The target is a BolA-like protein from Debaryomycetaceae.

Target sequence: MSNPSTIIKSSDAPGPIEESIVEKLVNNLNPSYLKIANDSSKHAHHAGIRGATNVTESHFRIEVISNEFEGKNMPTRHRLIYSLLDDELKNKGVHALQMKTKTETESKK

Starting nanobody sequence: QVQLQESGGGLVQAGGSLRLSCAASGSVSFIFDAGWYRQAPGKQRELLASISIGDRTNYADSVKDRFTISRDNAKNTVYLQINSLKPEDTAVYYCNSILLLEDGIIARYWGQGTQVTVSS

Modelled complex:
């Protein structure tokens, strides 16, 4: 159970920012489940993304199941993830992360 | 809808002070990181001050000792105290924040800016 995990990437050939996000989350959260979707194309046609240098890896949806979230409310879980991914949000042009975070117990409900 | 709104700008005499505010409104749970920038006409936007989730602050050398960034997490508001103002401080001042929204999204937002004009 703890060794095998399910990792579902956005495609067969995800970009380098997605790969960095996946690596950081796997290494630091040891998730039983991680799914990441790249929503950047849904936002590249909106006025808010015009002029941005990163239009292909700017918006991600992430679902992560990890027992590292035990005893933590949603803001605390998202603070932890922010601390892992701050380079992507501050320096690599990731504009938004939409996250669903659960423990293994929460995922069974 | 989530917005950052700057306020507290205006016209001030050289040597004076202003307190700028940046309030996050809408379904905002928390401010992770915030910064204050300024942009004078014809110049690039410059970072003046930043404050991290752990309240660690950082300042540009040009404003060190005159500007102070702070925040009030209960009000989802970030402040910039700007003292000993000089005519060269005249610019539009912008805040930028990385926010946690109540639906779990982490995203970066910019305010629309507030004008600071320093007369000699």
């Amino acid at each position: 159970m703890s060794n095998p995990s399910t990792i579902i990437k956005s495609s067969d050939a995800p970009g380098p920012i997605e790969e960095s996000i996946v690596e950081k989350l796997v290494n630091n959260l040891n998730p039983s489940y991680l799914k990441i979707a790249n929503d950047s194309s849904k936002h590249a046609h909106h006025a808010g993304i015009r002029g941005a240098t990163n239009v292909t890896e700017s918006h991600f949806r992430i679902e992560v199941i990890s027992n590292e979230f035990e005893g933590k409310n949603m803001p605390t879980r998202h603070r932890l993830i922010y601390s892992l991914l701050d380079d992507e949000l501050k320096n690599k042009g990731v504009h938004a992360l939409q996250m669903k975070t659960k423990t293994e117990t929460e995922s069974k409900k | 809808q989530v917005q950052l709104q700057e306020s507290g700008g205006g016209l001030v005499q050289a040597g004076g002070s202003l307190r700028l505010s940046c309030a996050a409104s809408g379904s905002v749970s928390f401010i992770f990181d915030a910064g204050w920038y300024r942009q004078a006409p014809g110049k690039q936007r410059e970072l003046l001050a930043s404050i991290s989730i752990g309240d660690r602050t950082n300042y540009a050398d040009s404003v060190k000792d005159r500007f102070t960034i702070s925040r009030d997490n209960a009000k989802n508001t970030v402040y910039l105290q700007i003292n000993s103002l000089k005519p060269e401080d005249t610019a539009v001042y912008y805040c930028n924040s990385i926010l946690l929204l109540e639906d779990g999204i982490i995203a970066r937002y910019w305010g629309q800016g507030t004008q600071v004009t320093v007369s000699s």

All structures and binding outcomes here are computed predictions, not experimental measurements.

## Phe32Val

In the starting nanobody, our first baseline, Phe32 of CDR1 rests against the target's His78, Arg79 and Tyr82. Is Phe32Val at least as good?

No, it is predicted to fall short, and no reliable binding pose emerges. Valine may be too short to reach across this part of the target's helix.

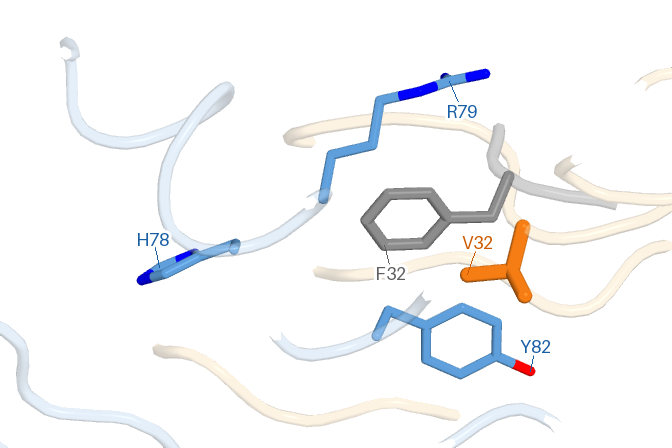
Phe32Val, with the old side chain gray, the new one orange, and target His78, Arg79 and Tyr82 blue. Throughout, dashed lines are the polar contacts of just the one model drawn; the text goes by what most predictions agree on, which may be fewer bonds.

## Leu101Phe

Leu101 in CDR3 only grazes the target's Met74. How does the Leu101Phe variant bind compared with the baseline?

It is predicted to bind more weakly, and its placement is uncertain. So marginal a contact does little to explain the loss.

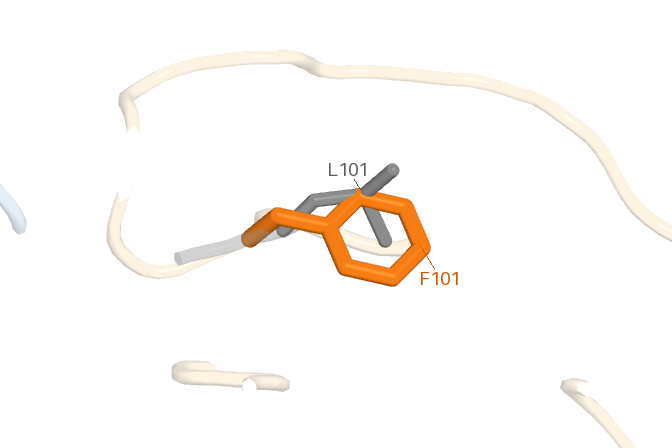
Leu101Phe, with no target residue near enough to draw.

## Asp33Tyr

Asp33 in CDR1 lies against two target residues, hydrogen bonding to Tyr82 and forming a salt bridge with Lys90. Does Asp33Tyr help or hurt?

It hurts predicted binding, leaving no dependable pose. Tyrosine is bulkier and uncharged, so it presumably forfeits the salt bridge.

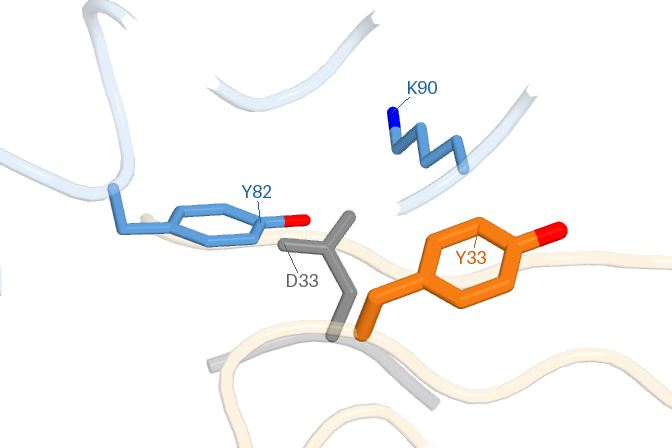
Asp33Tyr beside target Tyr82 and Lys90.

## Phe32Arg

Phe32Arg replaces the CDR1 ring that touches target His78, Arg79 and Tyr82. Does this variant match the baseline?

No, it is predicted to fall far short, with no convincing complex. A positive charge is probably unwelcome near the target's Arg79 and Lys90.

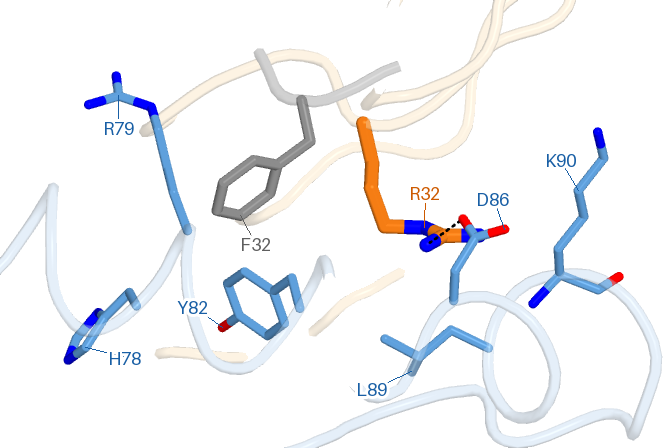
Phe32Arg with target His78, Arg79, Tyr82, Asp86, Leu89 and Lys90.

## Ala107Gln

Ala107 in CDR3 sits against the target's Ala96. How does Ala107Gln compare with the baseline?

Its computed binding is weaker, and the nanobody cannot be placed reliably. Glutamine is longer and more polar, but the contacts reveal no clear cause.

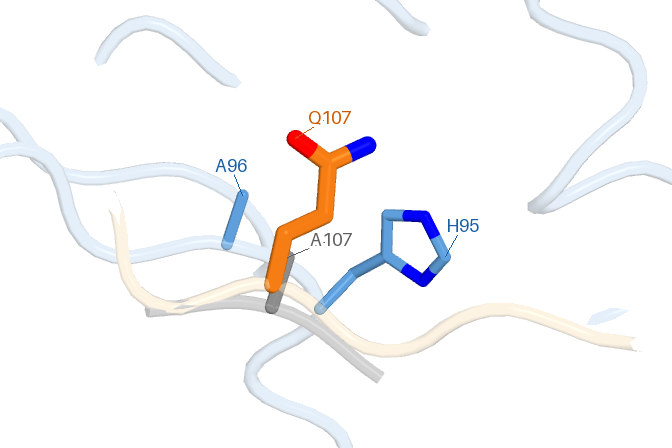
Ala107Gln near target His95 and Ala96.

## Leu100Phe/Ile106Leu

In CDR3, Leu100 touches target Met74, Pro75 and His78. Ile106 touches target Tyr82, Leu89 and Met99, and shares a backbone hydrogen bond with Leu97. Does Leu100Phe/Ile106Leu help or hurt?

The pair hurts in the prediction and yields no trustworthy pose. Both positions stay hydrophobic, suggesting a problem of shape, though either mutation could be responsible.

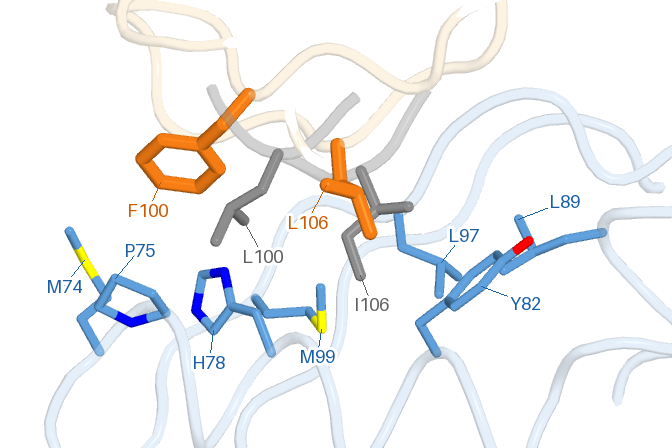
Leu100Phe/Ile106Leu with target Met74, Pro75, His78, Tyr82, Leu89, Leu97 and Met99.

## Phe32Tyr

Phe32Tyr adds a hydroxyl to the CDR1 ring facing target His78, Arg79 and Tyr82. Is the variant as good as the baseline?

No, predicted binding declines and the pose is unresolved. The hydroxyl may lack room, or be buried without a hydrogen-bond partner.

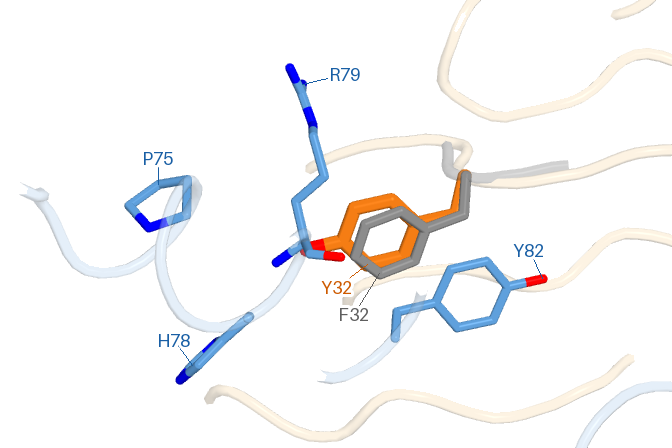
Phe32Tyr with target Pro75, His78, Arg79 and Tyr82.

## Ile53Met

Ile53 in CDR2 leans on the target's Arg79. How does Ile53Met bind relative to the baseline?

It is predicted to bind more tightly and becomes the baseline. Met53 contacts target Tyr82 instead, while the nanobody's Phe32 loses touch with target His78. A longer, unbranched side chain plausibly reaches the tyrosine ring more easily.

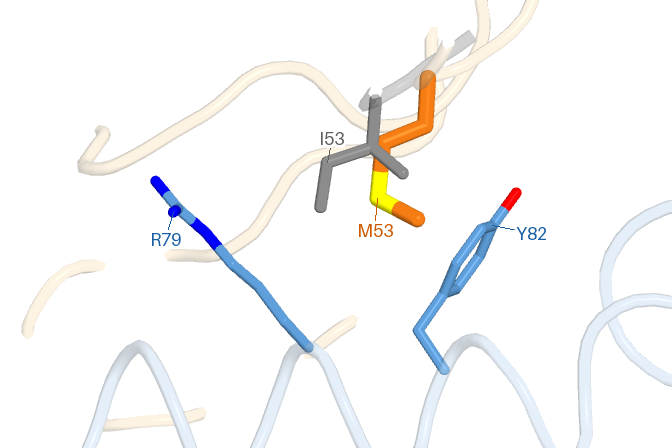
Ile53Met beside target Arg79 and Tyr82.

## Arg108Lys

Arg108 in CDR3 hydrogen bonds to the backbone of target Leu89 and Lys90, and its own backbone pairs with that of target His95. Does Arg108Lys help or hurt?

It helps predicted binding greatly and is carried forward with Ile53Met. Lys108 keeps the bonds to Leu89 and His95, drops the one to Lys90 and adds another to His95. Nanobody Phe32 regains target His78, while Ile106 loses target Leu89. Lysine's compact charged tip may suit this site better than arginine's broad one.

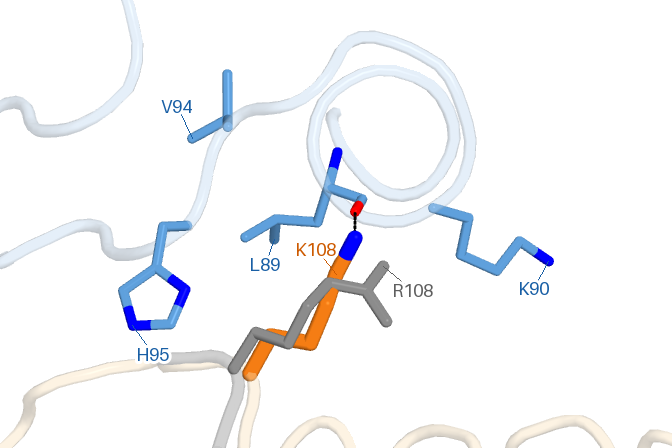
Arg108Lys with target Leu89, Lys90, Val94 and His95.

## Asp33Phe

The nanobody's Asp33 still bonds to target Tyr82 and pairs with Lys90. Does Asp33Phe hold up against the new baseline?

No, it is predicted to be far worse, with no credible pose. Phenylalanine can supply neither the hydrogen bond nor the salt bridge. Together with Asp33Tyr, this suggests a need for a small acidic residue.

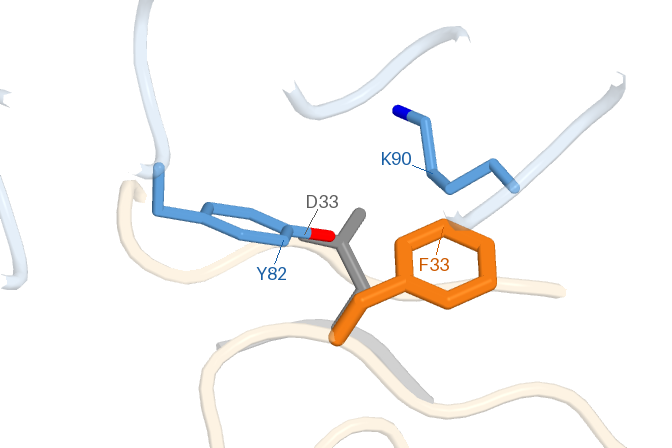
Asp33Phe laid onto the earlier design's pose, with target Tyr82 and Lys90.

## Ala107Phe

Ala107Phe puts a ring where a CDR3 methyl group meets target Ala96. How does binding compare with the baseline?

It is expected to be weaker. Phe107 keeps Ala96 and reaches target His46, while the nanobody's Ile106 gains target Tyr82 and Leu89, and its Lys108 settles against target His95. These added contacts do not explain the decline.

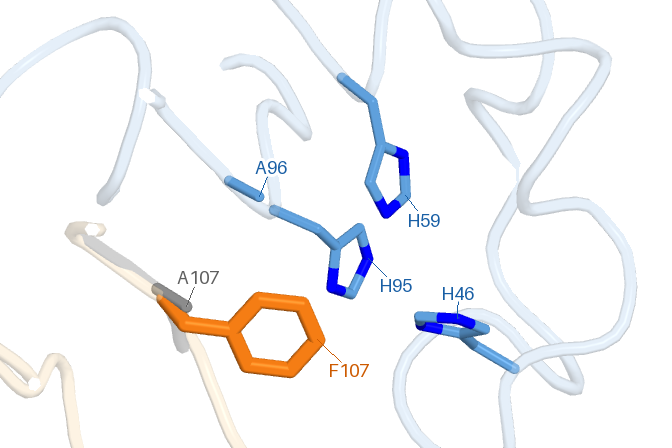
Ala107Phe with target His46, His59, His95 and Ala96.

## Ile98Tyr/Ile105Gln

In CDR3, Ile98 contacts target Tyr82, Leu89 and Lys90, and Ile105 contacts target Gln98. Does Ile98Tyr/Ile105Gln help or hurt?

It hurts modelled binding. Tyr98 loses Lys90 but hydrogen bonds to Leu89's backbone, and Gln105 only brushes the target strand. Although nanobody Ile106 gains packing, Asp33 loses its bond to target Tyr82 and nears the like-charged Asp86, and Lys108 loses its bond to target Leu89. Disturbing these polar contacts may be the cost, but neither mutation can be singled out.

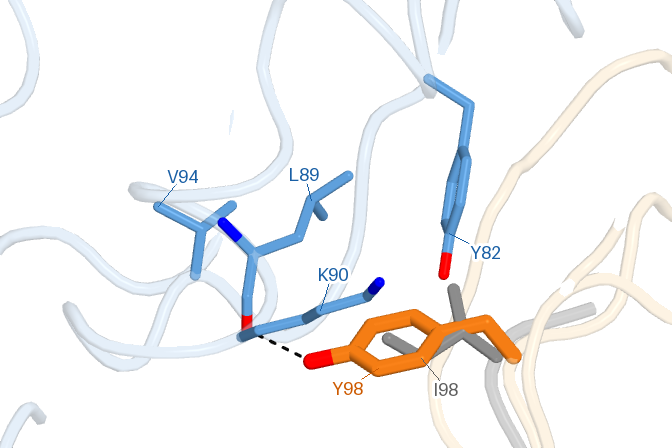
Ile98Tyr with target Tyr82, Leu89, Lys90 and Val94.

## Ile106Leu

In the baseline, Ile106 of CDR3 touches target His78 and pairs with Leu97 backbone to backbone. Does Ile106Leu alone meet that baseline's standard?

No, it falls far below in the prediction, and no pose is well supported. Isoleucine branches next to the backbone and favors extended strands, so leucine may undermine the pairing.

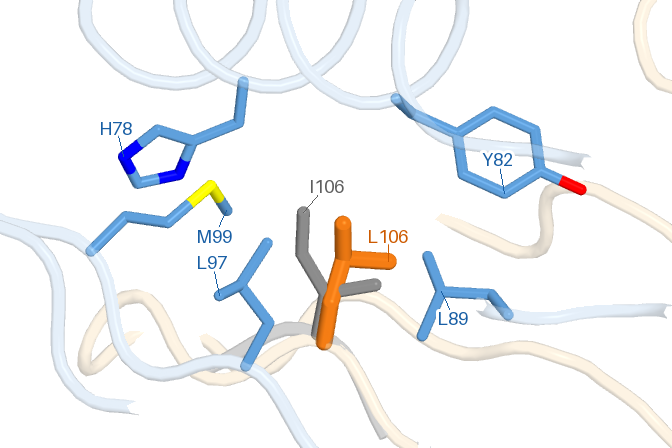
Ile106Leu with target His78, Tyr82, Leu89, Leu97 and Met99.

## Ala107Lys

Ala107Lys places a long, charged side chain at the CDR3 contact with target Ala96. How does this variant bind?

It is predicted to bind about as well as the baseline, which stays unchanged. Lys107 touches target His95 and Ala96, and nanobody Ile106 trades target His78 for Tyr82 and Leu89. Size alone therefore seems unlikely to explain the glutamine and phenylalanine results.

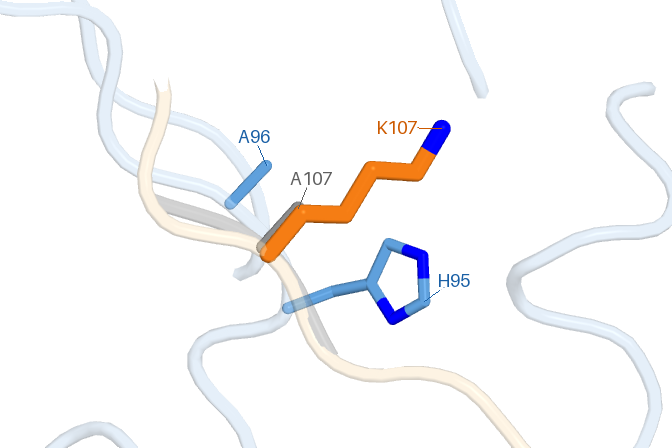
Ala107Lys beside target His95 and Ala96.

## Phe32Trp

Phe32Trp enlarges the CDR1 aromatic group lying on target His78, Arg79 and Tyr82. Does it help or hurt?

It hurts predicted binding badly, leaving the complex undefined. The double ring probably exceeds the space beside the helix.

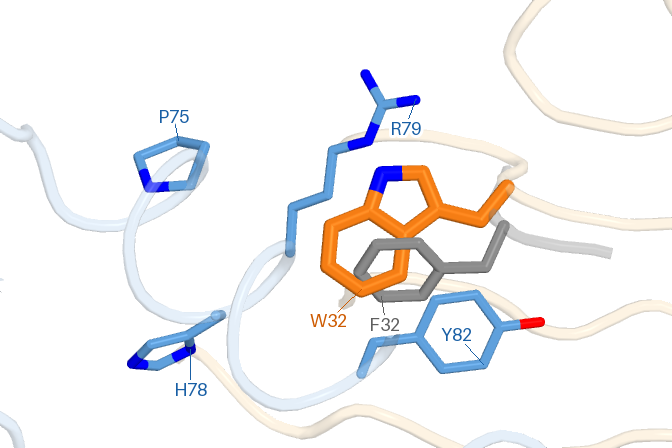
Phe32Trp with target Pro75, His78, Arg79 and Tyr82.

## Lys108Leu

Lys108 in CDR3 hydrogen bonds to target His95 and the backbone of Leu89. Is Lys108Leu at least the baseline's equal?

No, its computed binding is far weaker. Only the backbone pairing with His95 survives. Leucine's side chain cannot donate a hydrogen bond, which suggests that lysine's link to Leu89 matters.

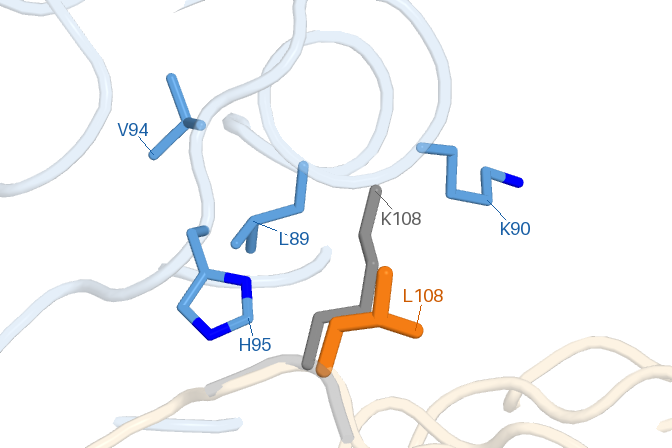
Lys108Leu with target Leu89, Lys90, Val94 and His95.

## Ile105Glu

Ile105 in CDR3 lies against the target's Gln98. How does Ile105Glu compare with the baseline?

It is predicted to bind more tightly and becomes the baseline. Glu105 still touches Gln98, and nanobody Ile106 exchanges target His78 for Tyr82, Leu89 and Met99. The nanobody's Phe32 and Met53 lose target His78 and Arg79, respectively. Glutamate may suit this polar, lysine-rich stretch of the target, although no new salt bridge appears.

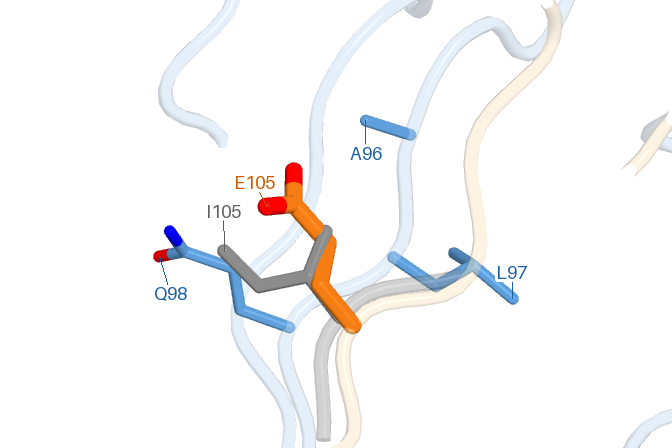
Ile105Glu with target Ala96, Leu97 and Gln98.

## Phe32Leu/Gly104Ala

Phe32 in CDR1 now touches target Arg79 and Tyr82, and the backbone of Gly104 in CDR3 hydrogen bonds to target His78. Does Phe32Leu/Gly104Ala help or hurt?

It helps predicted binding, and both mutations are kept. Leu32 retains Arg79 and Tyr82, while Ala104's backbone bonds instead to target Gln98 and the backbone of Met99. Nanobody Asp103 also bonds to Gln98, Met53 regains target Arg79, and Leu100 loses target Pro75. Longer strand pairing may contribute, but the two mutations' effects cannot be separated.

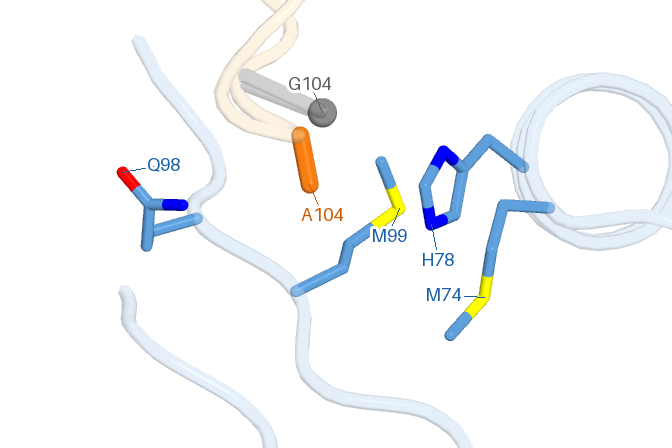
Gly104Ala with target Met74, His78, Gln98 and Met99.

## What the predictions favor

The best design carries Phe32Leu/Ile53Met/Gly104Ala/Ile105Glu/Arg108Lys. It is predicted to bind far better than the start, with a confidently modelled interface.

Final sequence: QVQLQESGGGLVQAGGSLRLSCAASGSVSFILDAGWYRQAPGKQRELLASISMGDRTNYADSVKDRFTISRDNAKNTVYLQINSLKPEDTAVYYCNSILLLEDAEIAKYWGQGTQVTVSS

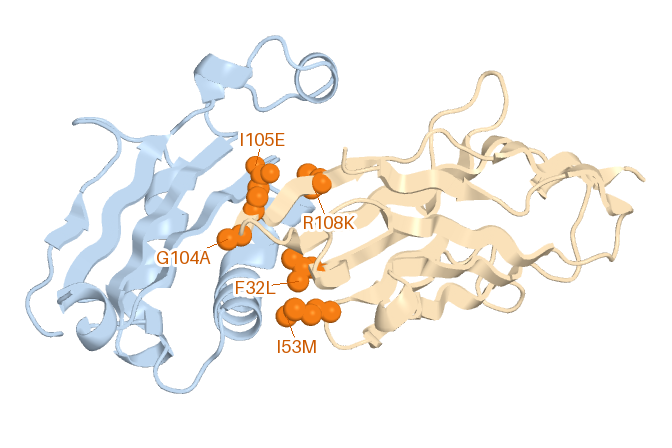
The final complex, with the target pale blue, the nanobody pale orange and the mutated side chains as orange spheres.

The predictions favor a CDR3 whose backbone pairs with the target's His95, Leu97 and Met99. Along that nanobody segment they prefer glutamate at 105, isoleucine at 106, and lysine at 108 to reach the backbone of target Leu89. Alanine suffices at 107, where lysine is tolerated.

Around the target's Tyr82, they favor moderately sized hydrophobic side chains on the nanobody: methionine at 53, isoleucine at 98, and phenylalanine or leucine at 32, with leucine tested only alongside Ala104. Aspartate at 33 supplies the hydrogen bond to Tyr82 and the salt bridge to target Lys90.

They argue against valine, arginine, tyrosine or tryptophan at nanobody position 32, aromatic rings at 33, phenylalanine at 101, glutamine or phenylalanine at 107, and leucine at 106 or 108. Extra contacts alone do not ensure better predicted binding, so bulk should not come at the expense of fit or existing hydrogen bonds.